# Mutating a minibinder against a ToxN/AbiQ family toxin

Our target is a ToxN/AbiQ family toxin from a type III toxin-antitoxin system of Megamonas, possibly just one domain of the protein. The site is a helical surface that mixes hydrophobic and charged side chains, together with nearby loops and a strand close to the N terminus.

Here is the target: MNKLRLYEINQDYLNYLHAIDNKVSLEHKQANKRKFVGIVLEINDIKYFAPLSSPKEKHKRLKENIDIYKIKNGELGVINFNNMIPVNDRLFTMVDLSKIKQVSYRYLMLEQLRIFNDDYEKITKKAKKIYSLRYKSYFNISIKNRCCD

And here is the starting design, a minibinder of 73 residues: MDLSKYTLKQLAAMKKKAERDYSRVRKRIKRLKAAGGSPKTMEQLVNAYVRLENLIDDIFDILQEEKKKRAQQ

This is the structural model for those sequences.
């Protein structure tokens, strides 16, 4: 019995990761903070989060593959596992939906949560596969160096 | 709401009830959107939806934490 939630991640940490590996997605400072879906994977007490993209018309045309989960066939956005990141407990904050001012955005996020939690197993399988194929050695080294600081 | 005063059995029953209410509120929101209903009523329903999501999540966390403690014994 497990559950995915929406998170914001410390901006300084995102900037640090981006400087080391430019494939780490950053939210541009002119817009809303990037939301992440988590916890999609936990290995050796390290928690992993996948960025959530806002709904765009191009998402409907995307072909779902190993890297991407389409929320309601892309109508409500996508989760990008290619840009998944490890985050320690002090660097993430759960999104409080009651503080979202616009009613339409609150409803969008509630529907996103419901839909991707109906697919919890598929989402966590994607996270595990991407970790094994692309991220294992690189992120272990980066996390070890950061946590020992 | 202060969840610490309830037993685990009570919390499980409360979660089941909250899940039923969650489904009903979601259906009411969908009907109101289709009918073009008042923004005030829409906001009240979305607020109820958020409260139910938070209650379900809070109870889930308590039940999962207790499950983890017992598995470690």
């Amino acid at each position: 019995m497990n559950k995915l939630r929406l998170y914001e991640i410390n901006q300084d940490y995102l900037n640090y990761l981006h400087a080391i590996d430019n494939k780490v997605s950053l939210e541009h400072k002119q817009a809303n903070k990037r939301k992440f879906v988590g916890i999609v994977l936990e290995i050796n007490d390290i928690k992993y989060f996948a960025p959530l993209s806002s709904p765009k018309e191009k998402h409907k045309r995307l072909k779902e593959n190993i890297d991407i989960y389409k929320i309601k066939n892309g109508e409500l956005g996508v989760i990008n596992f290619n840009n998944m990141i490890p985050v320690n407990d002090r660097l993430f904050t759960m999104v409080d939906l009651s503080k979202i001012k616009q009613v339409s955005y609150r409803y969008l996020m509630l529907e996103q949560l419901r839909i991707f939690n109906d697919d919890y197993e598929k989402i966590t399988k994607k996270a595990k596969k991407i970790y094994s194929l692309r991220y294992k050695s690189y992120f272990n080294i980066s996390i070890k160096n950061r946590c020992c600081d | 709401m202060d969840l610490s005063k309830y037993t685990l059995k009570q919390l499980a029953a409360m979660k089941k009830k909250a899940e039923r209410d969650y489904s009903r509120v979601r259906k009411r929101i969908k009907r109101l959107k289709a009918a073009g209903g008042s923004p005030k009523t829409m906001e009240q329903l979305v607020n109820a939806y958020v409260r139910l999501e938070n209650l379900i999540d809070d109870i889930f966390d308590i039940l999962q934490e207790e499950k983890k403690k017992r598995a470690q014994q």

The binder's first helix meets target Tyr107 and Arg114. Its second runs across target Val103, Arg106 and Leu110 toward Lys3 and Arg5. Every structure and change in binding here is a computer's prediction, not an experimental observation. Each variant mutates the current lead, the best binder so far, and is compared with it.

## Isoleucine 29 to threonine

We begin with isoleucine 29 to threonine, which is predicted to stabilize the complex greatly and gives us a new lead. Both side chains rest against target Tyr107 from the first helix. Binder Met42 now joins them at that ring, while binder Phe60 loses touch with target Met1. Perhaps the smaller threonine lets both helices settle around the tyrosine.

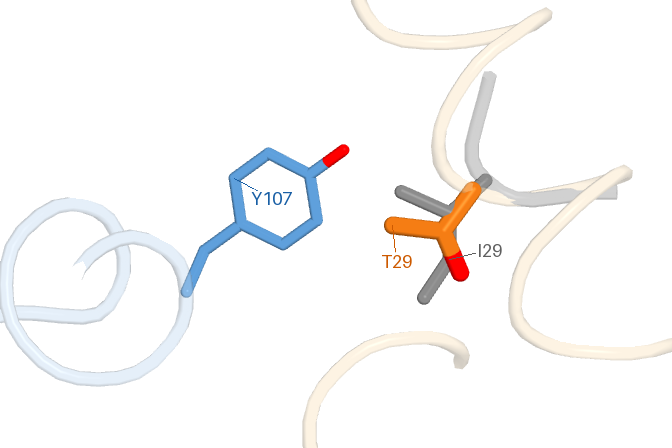
Isoleucine 29 to threonine beside target Tyr107, with the old side chain gray, the new one orange and the target blue. These views use one predicted model apiece and draw its polar contacts as dashes; only those that persist from model to model count as bonds in the text.

## Lysine 69 to arginine

Changing lysine 69 to arginine leaves predicted stability about the same, so the lead stands. Near the end of the second helix, neither side chain makes lasting contact with the target.

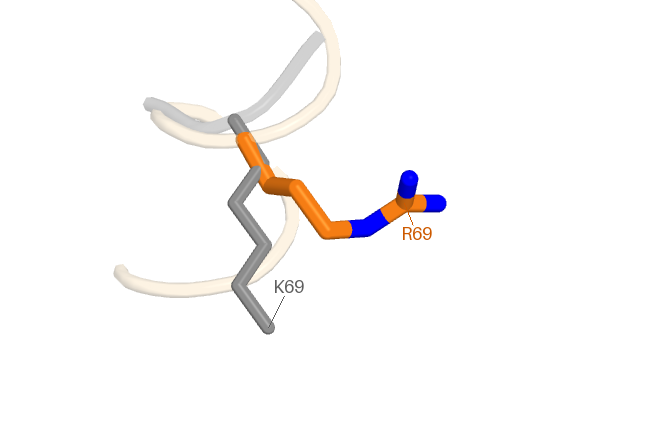
Lysine 69 to arginine, with no target residue near enough to draw.

## Arginine 26 to glutamate

The calculation strongly disfavors arginine 26 to glutamate, and we leave it behind. In the first helix, Arg26 lies against target Arg114 despite their shared positive charge. Glutamate might seem the better partner, but this variant cannot be placed reliably on the target, so contacts cannot explain the loss.

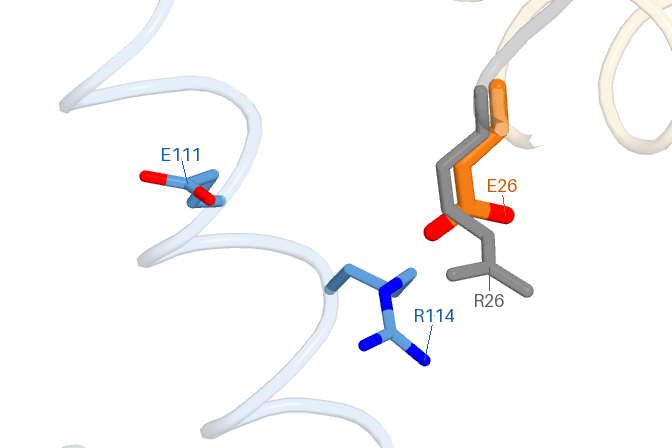
Arginine 26 to glutamate, near target Glu111 and Arg114.

## Lysine 33 to isoleucine, valine 50 to threonine

Together, lysine 33 to isoleucine and valine 50 to threonine are favored by the calculation, and both enter the lead. Position 33, in the first helix, stays against target Tyr107. In the second helix, Val50 touches target Leu97, Ser98 and Leu110; threonine trades Leu110 for Arg106, with which it forms a hydrogen bond. Binder Val46 also gains contact with that arginine. Adding a hydroxyl while keeping valine's shape plausibly helps, but we cannot separate the two mutations.

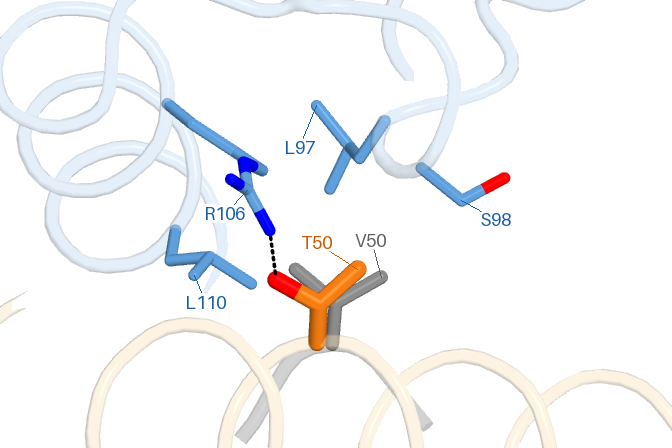
Valine 50 to threonine, among target Leu97, Ser98, Arg106 and Leu110.

## Valine 46 to aspartate, aspartate 57 to tyrosine

Valine 46 to aspartate with aspartate 57 to tyrosine is predicted to destabilize the complex severely, and is dropped. In the current lead's second helix, Val46 nestles among target Val103, Arg106 and Tyr107, while Asp57 forms a salt bridge with target Lys3. The variant has no trustworthy bound arrangement. Burying a charge at 46 may be costly, though either mutation could contribute.

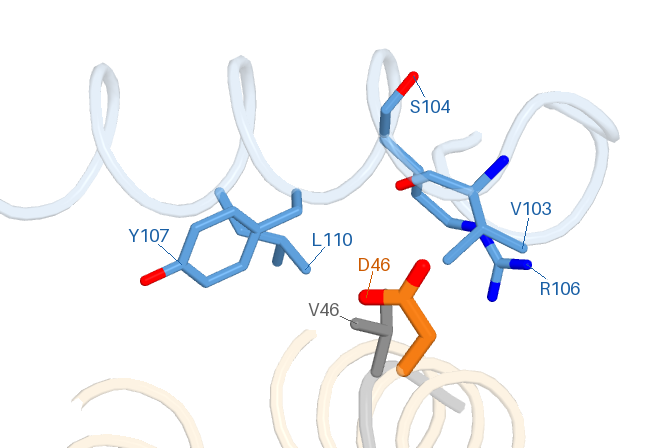
Valine 46 to aspartate, laid onto the earlier design's pose near target Val103, Arg106 and Tyr107.

## Methionine 42 to lysine, tyrosine 49 to glutamine

Methionine 42 to lysine plus tyrosine 49 to glutamine makes little predicted difference, and we keep the lead. Both sit in the second helix. Position 42 leaves target Tyr107 for Val103 and a hydrogen bond to Ser104. Gln49 only grazes target Tyr107 and Leu110, and loses tyrosine's hydrogen bond to Glu111. New salt bridges from binder Arg26 and Lys30 to that glutamate may compensate.

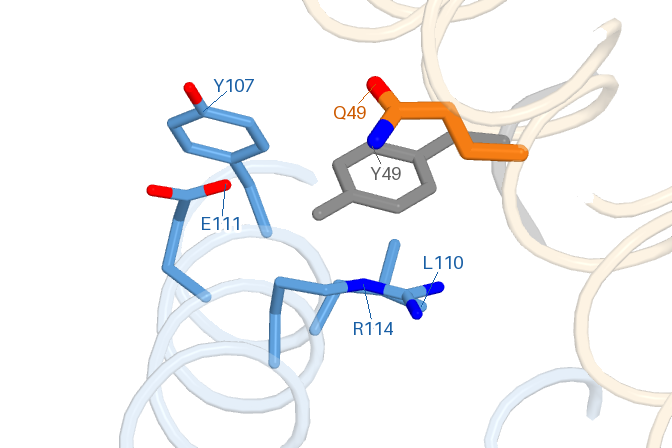
Tyrosine 49 to glutamine, facing target Tyr107, Leu110, Glu111 and Arg114.

## Valine 46 to glutamate, phenylalanine 60 to isoleucine

Next, valine 46 to glutamate with phenylalanine 60 to isoleucine is heavily disfavored by the calculation; neither is kept. The current lead's Phe60 lies against target Asn2 and Lys3, and the variant yields no dependable structure for comparison. Another large loss with an acid at 46 suggests that the niche between target Val103 and Tyr107 prefers a nonpolar occupant, although neither variant isolates that change.

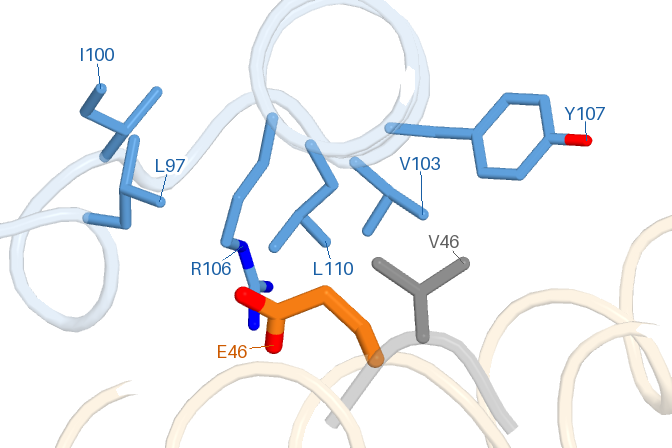
Valine 46 to glutamate, overlaid on the earlier design's pose beside target Val103, Arg106 and Tyr107.

## Isoleucine 33 to lysine, glutamate 53 to histidine

Combining isoleucine 33 to lysine with glutamate 53 to histidine is predicted to stabilize the complex, and this becomes the current lead. The restored Lys33 still meets target Tyr107. In the second helix, Glu53 touches only target Leu110, whereas histidine also reaches Leu97 and Leu113. Binder Asp57 adds a salt bridge to target Arg5. A ring probably suits these leucines better than a carboxylate does, though histidine is not tested alone.

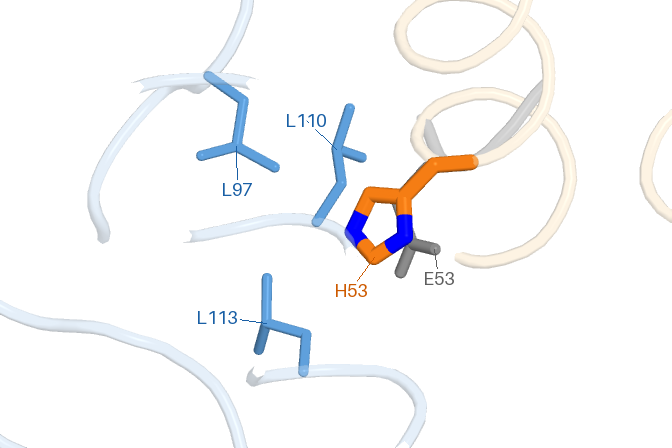
Glutamate 53 to histidine, with target Leu97, Leu110 and Leu113.

## Arginine 26 to glutamate, aspartate 57 to alanine

Arginine 26 to glutamate, now with aspartate 57 to alanine, comes out roughly even in the calculation, so the lead holds. Glu26 forms a salt bridge with target Arg114 but sits near the negative Glu111. Ala57 gives up the bridges to target Lys3 and Arg5 and touches Asn2. The earlier penalty for Glu26 therefore seems to depend on the surrounding sequence.

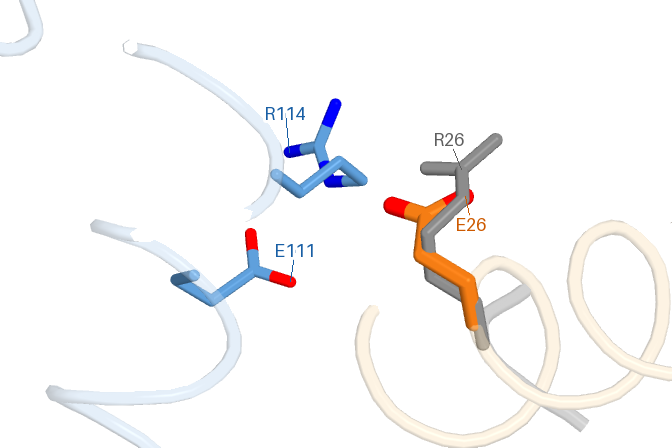
Arginine 26 to glutamate, alongside target Glu111 and Arg114.

## Glutamine 64 to asparagine, lysine 68 to threonine

Predicted stability hardly moves with glutamine 64 to asparagine and lysine 68 to threonine, and neither is adopted. Late in the second helix, either amide at 64 merely brushes target Met1 and Asn2, and position 68 loses only a glancing contact with Asn2.

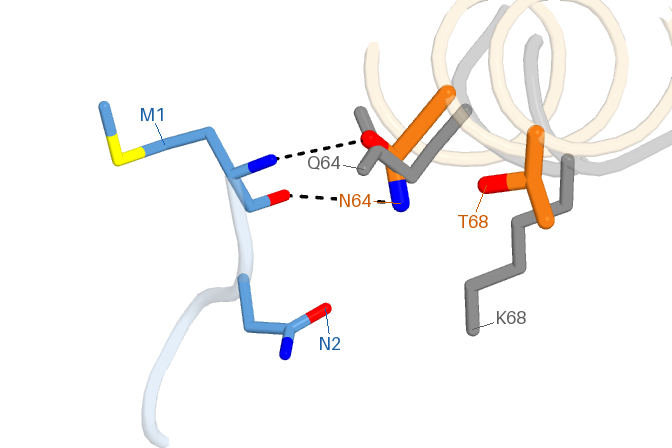
Glutamine 64 to asparagine and lysine 68 to threonine, near target Met1 and Asn2.

## Aspartate 61 to lysine

The calculation is indifferent to aspartate 61 to lysine, so aspartate stays. This second-helix position exchanges a salt bridge with target Arg5 for contact between like charges, and binder Asp57 loses its bridge to target Lys3. The contacts do not explain why this is tolerated.

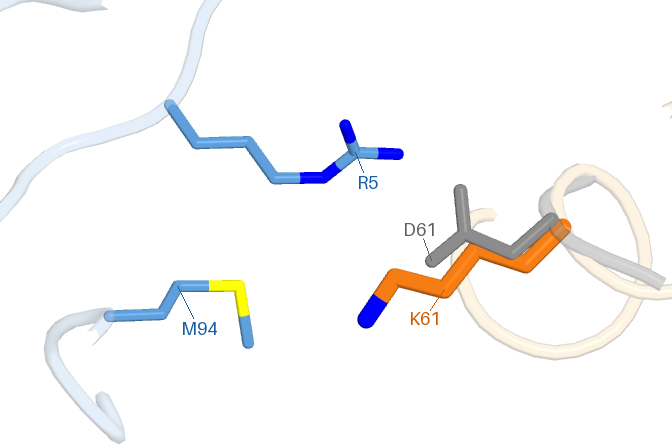
Aspartate 61 to lysine, with target Arg5 and Met94.

## Asparagine 54 to aspartate, aspartate 57 to phenylalanine

Asparagine 54 to aspartate with aspartate 57 to phenylalanine is predicted to be about neutral, leaving the lead in place. Position 54, previously at the fringe of the interface, brings a negative charge near target Asp96, and binder Thr50 loses target Ser98. Phe57 lies against target Lys3 and Arg5, where packing may substitute for the lost salt bridges.

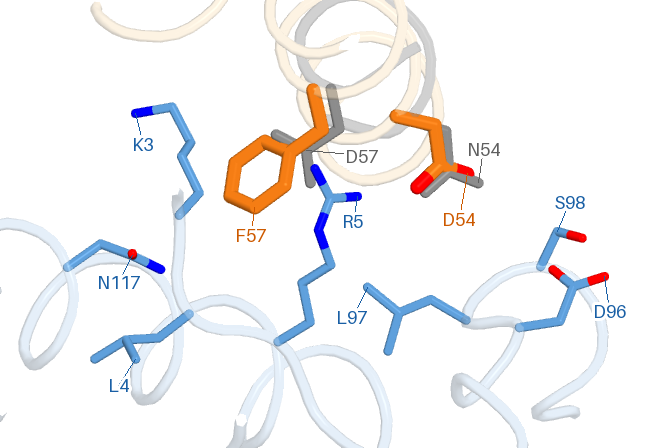
Asparagine 54 to aspartate and aspartate 57 to phenylalanine, near target Lys3, Arg5, Asp96 and Ser98.

## Glutamate 43 to aspartate, glutamine 64 to tryptophan

With glutamate 43 to aspartate and glutamine 64 to tryptophan, computed stability is essentially unchanged, and the lead remains. Either acid at 43, in the second helix, touches target Val103. Tryptophan makes fuller contact with target Met1 and Asn2, but binder Met42 slips off target Tyr107.

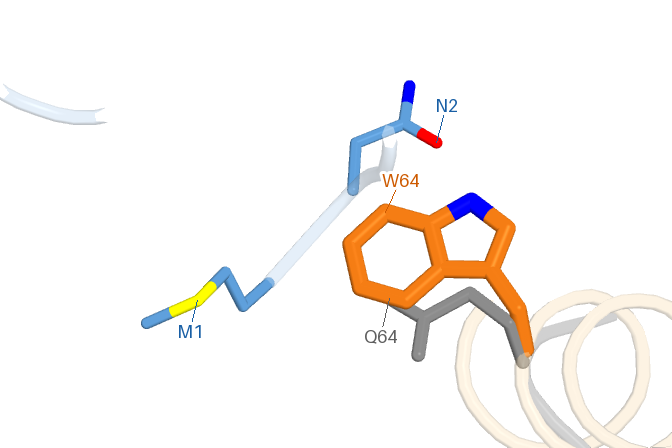
Glutamine 64 to tryptophan, beside target Met1 and Asn2.

## Tyrosine 49 to phenylalanine, glutamine 64 to lysine

Tyrosine 49 to phenylalanine plus glutamine 64 to lysine is neither favored nor disfavored by the calculation, and is set aside. The ring still covers target Tyr107 and Leu110, but has no hydroxyl for Glu111. That hydrogen bond may be dispensable, or offset by a new one from Lys64 to target Asn2.

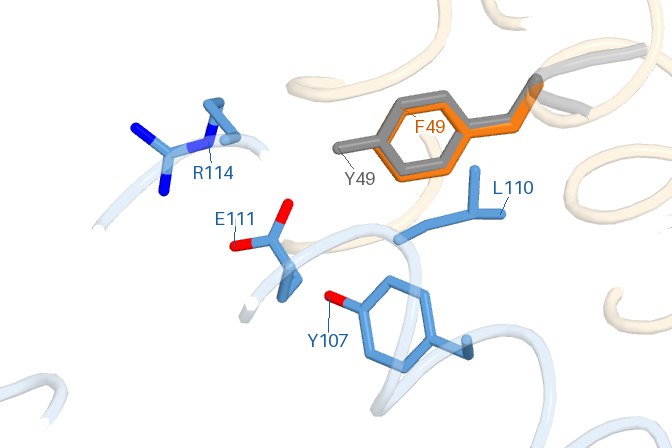
Tyrosine 49 to phenylalanine, with target Tyr107, Leu110, Glu111 and Arg114.

## Lysine 33 to glutamine, phenylalanine 60 to leucine

Lysine 33 to glutamine with phenylalanine 60 to leucine roughly matches the current lead in predicted stability and does not replace it. Gln33 keeps the contact with target Tyr107. The smaller Leu60 lets go of target Asn2 but retains Lys3, against which binder Asp57 now also rests.

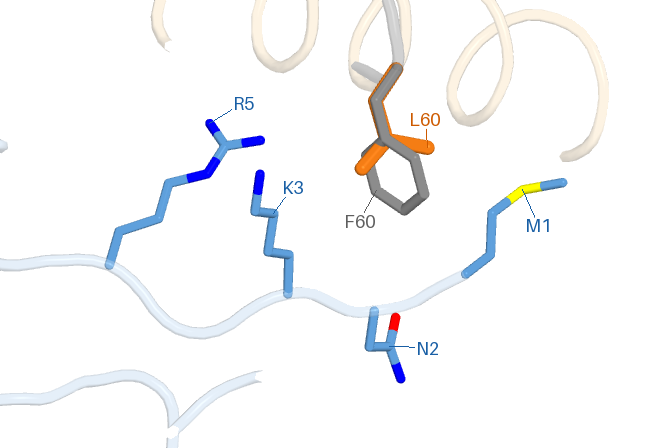
Phenylalanine 60 to leucine, near target Met1, Asn2, Lys3 and Arg5.

## Tyrosine 49 to alanine, glutamine 64 to glutamate

For tyrosine 49 to alanine with glutamine 64 to glutamate, the calculation finds no appreciable change, so we stay with the lead. Ala49 keeps only a faint contact with target Leu110, Glu64 skims target Met1, and binder Thr50 loses its packing against target Arg106. Binder Arg26 again pairs with target Glu111, possibly cushioning the loss of the tyrosine.

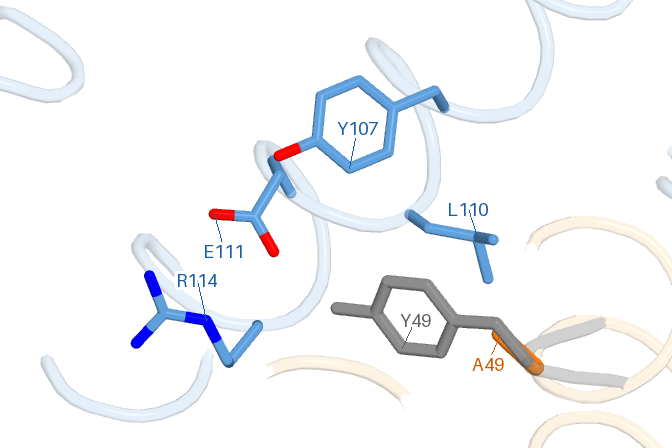
Tyrosine 49 to alanine, opposite target Tyr107, Leu110, Glu111 and Arg114.

## Lysine 30 to arginine, tyrosine 49 to arginine

Lysine 30 to arginine and tyrosine 49 to arginine together have little predicted effect and are not carried forward. Position 30, in the first helix, loses a marginal contact with target Tyr107. Arg49 forms a hydrogen bond to target Leu110's backbone and a salt bridge with Glu111, but approaches the positive Arg114. That repulsion, with lost packing at binder Met42 and Thr50, may cancel the gains.

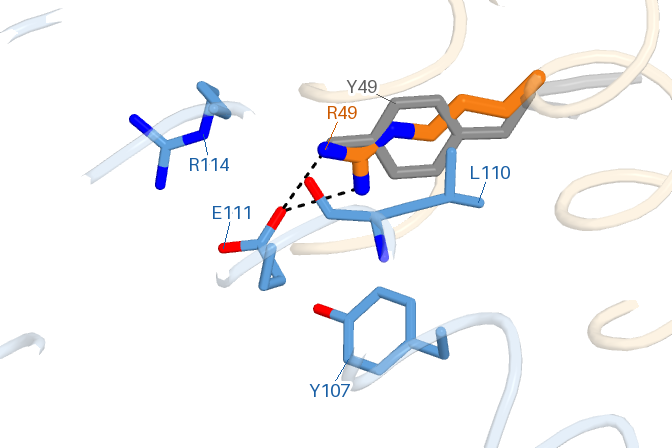
Tyrosine 49 to arginine, among target Tyr107, Leu110, Glu111 and Arg114.

## Isoleucine 29 to threonine, valine 50 to threonine, glutamate 53 to histidine

The best design overall carries these three mutations, with position 33 back at lysine, and is predicted to form a far more stable complex than the starting design.

Its sequence is: MDLSKYTLKQLAAMKKKAERDYSRVRKRTKRLKAAGGSPKTMEQLVNAYTRLHNLIDDIFDILQEEKKKRAQQ

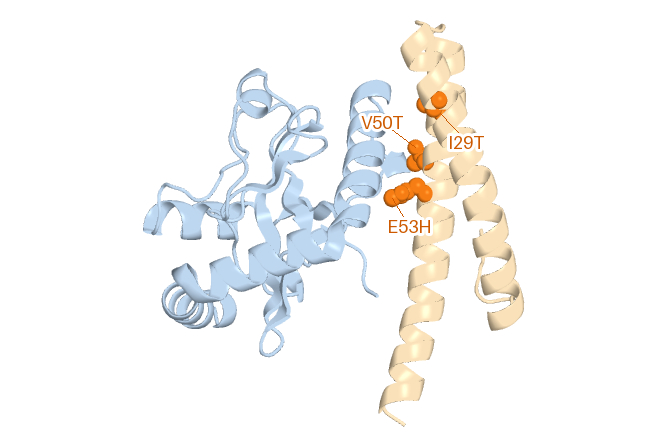
The whole final complex, with the target pale blue, the binder pale orange and side chains that differ from the start as orange spheres.

So what does this target want? The predictions favor close packing around its Tyr107 and the neighboring leucines. Threonine at binder position 29 has the clearest support, as the only gain made by a single mutation. The favored design also has a nonpolar valine at 46, a threonine at 50 that hydrogen-bonds to target Arg106, and a histidine ring at 53 against the leucines, though this evidence comes from paired mutations.

Binder positions 33, 49, 57, 60, 61 and 64 accept other side chains in the combinations tried, and extra salt bridges do not reliably improve predicted binding. The predictions argue against an acid at 46, and for caution with glutamate at 26, which is tolerated in one setting and strongly disfavored in another.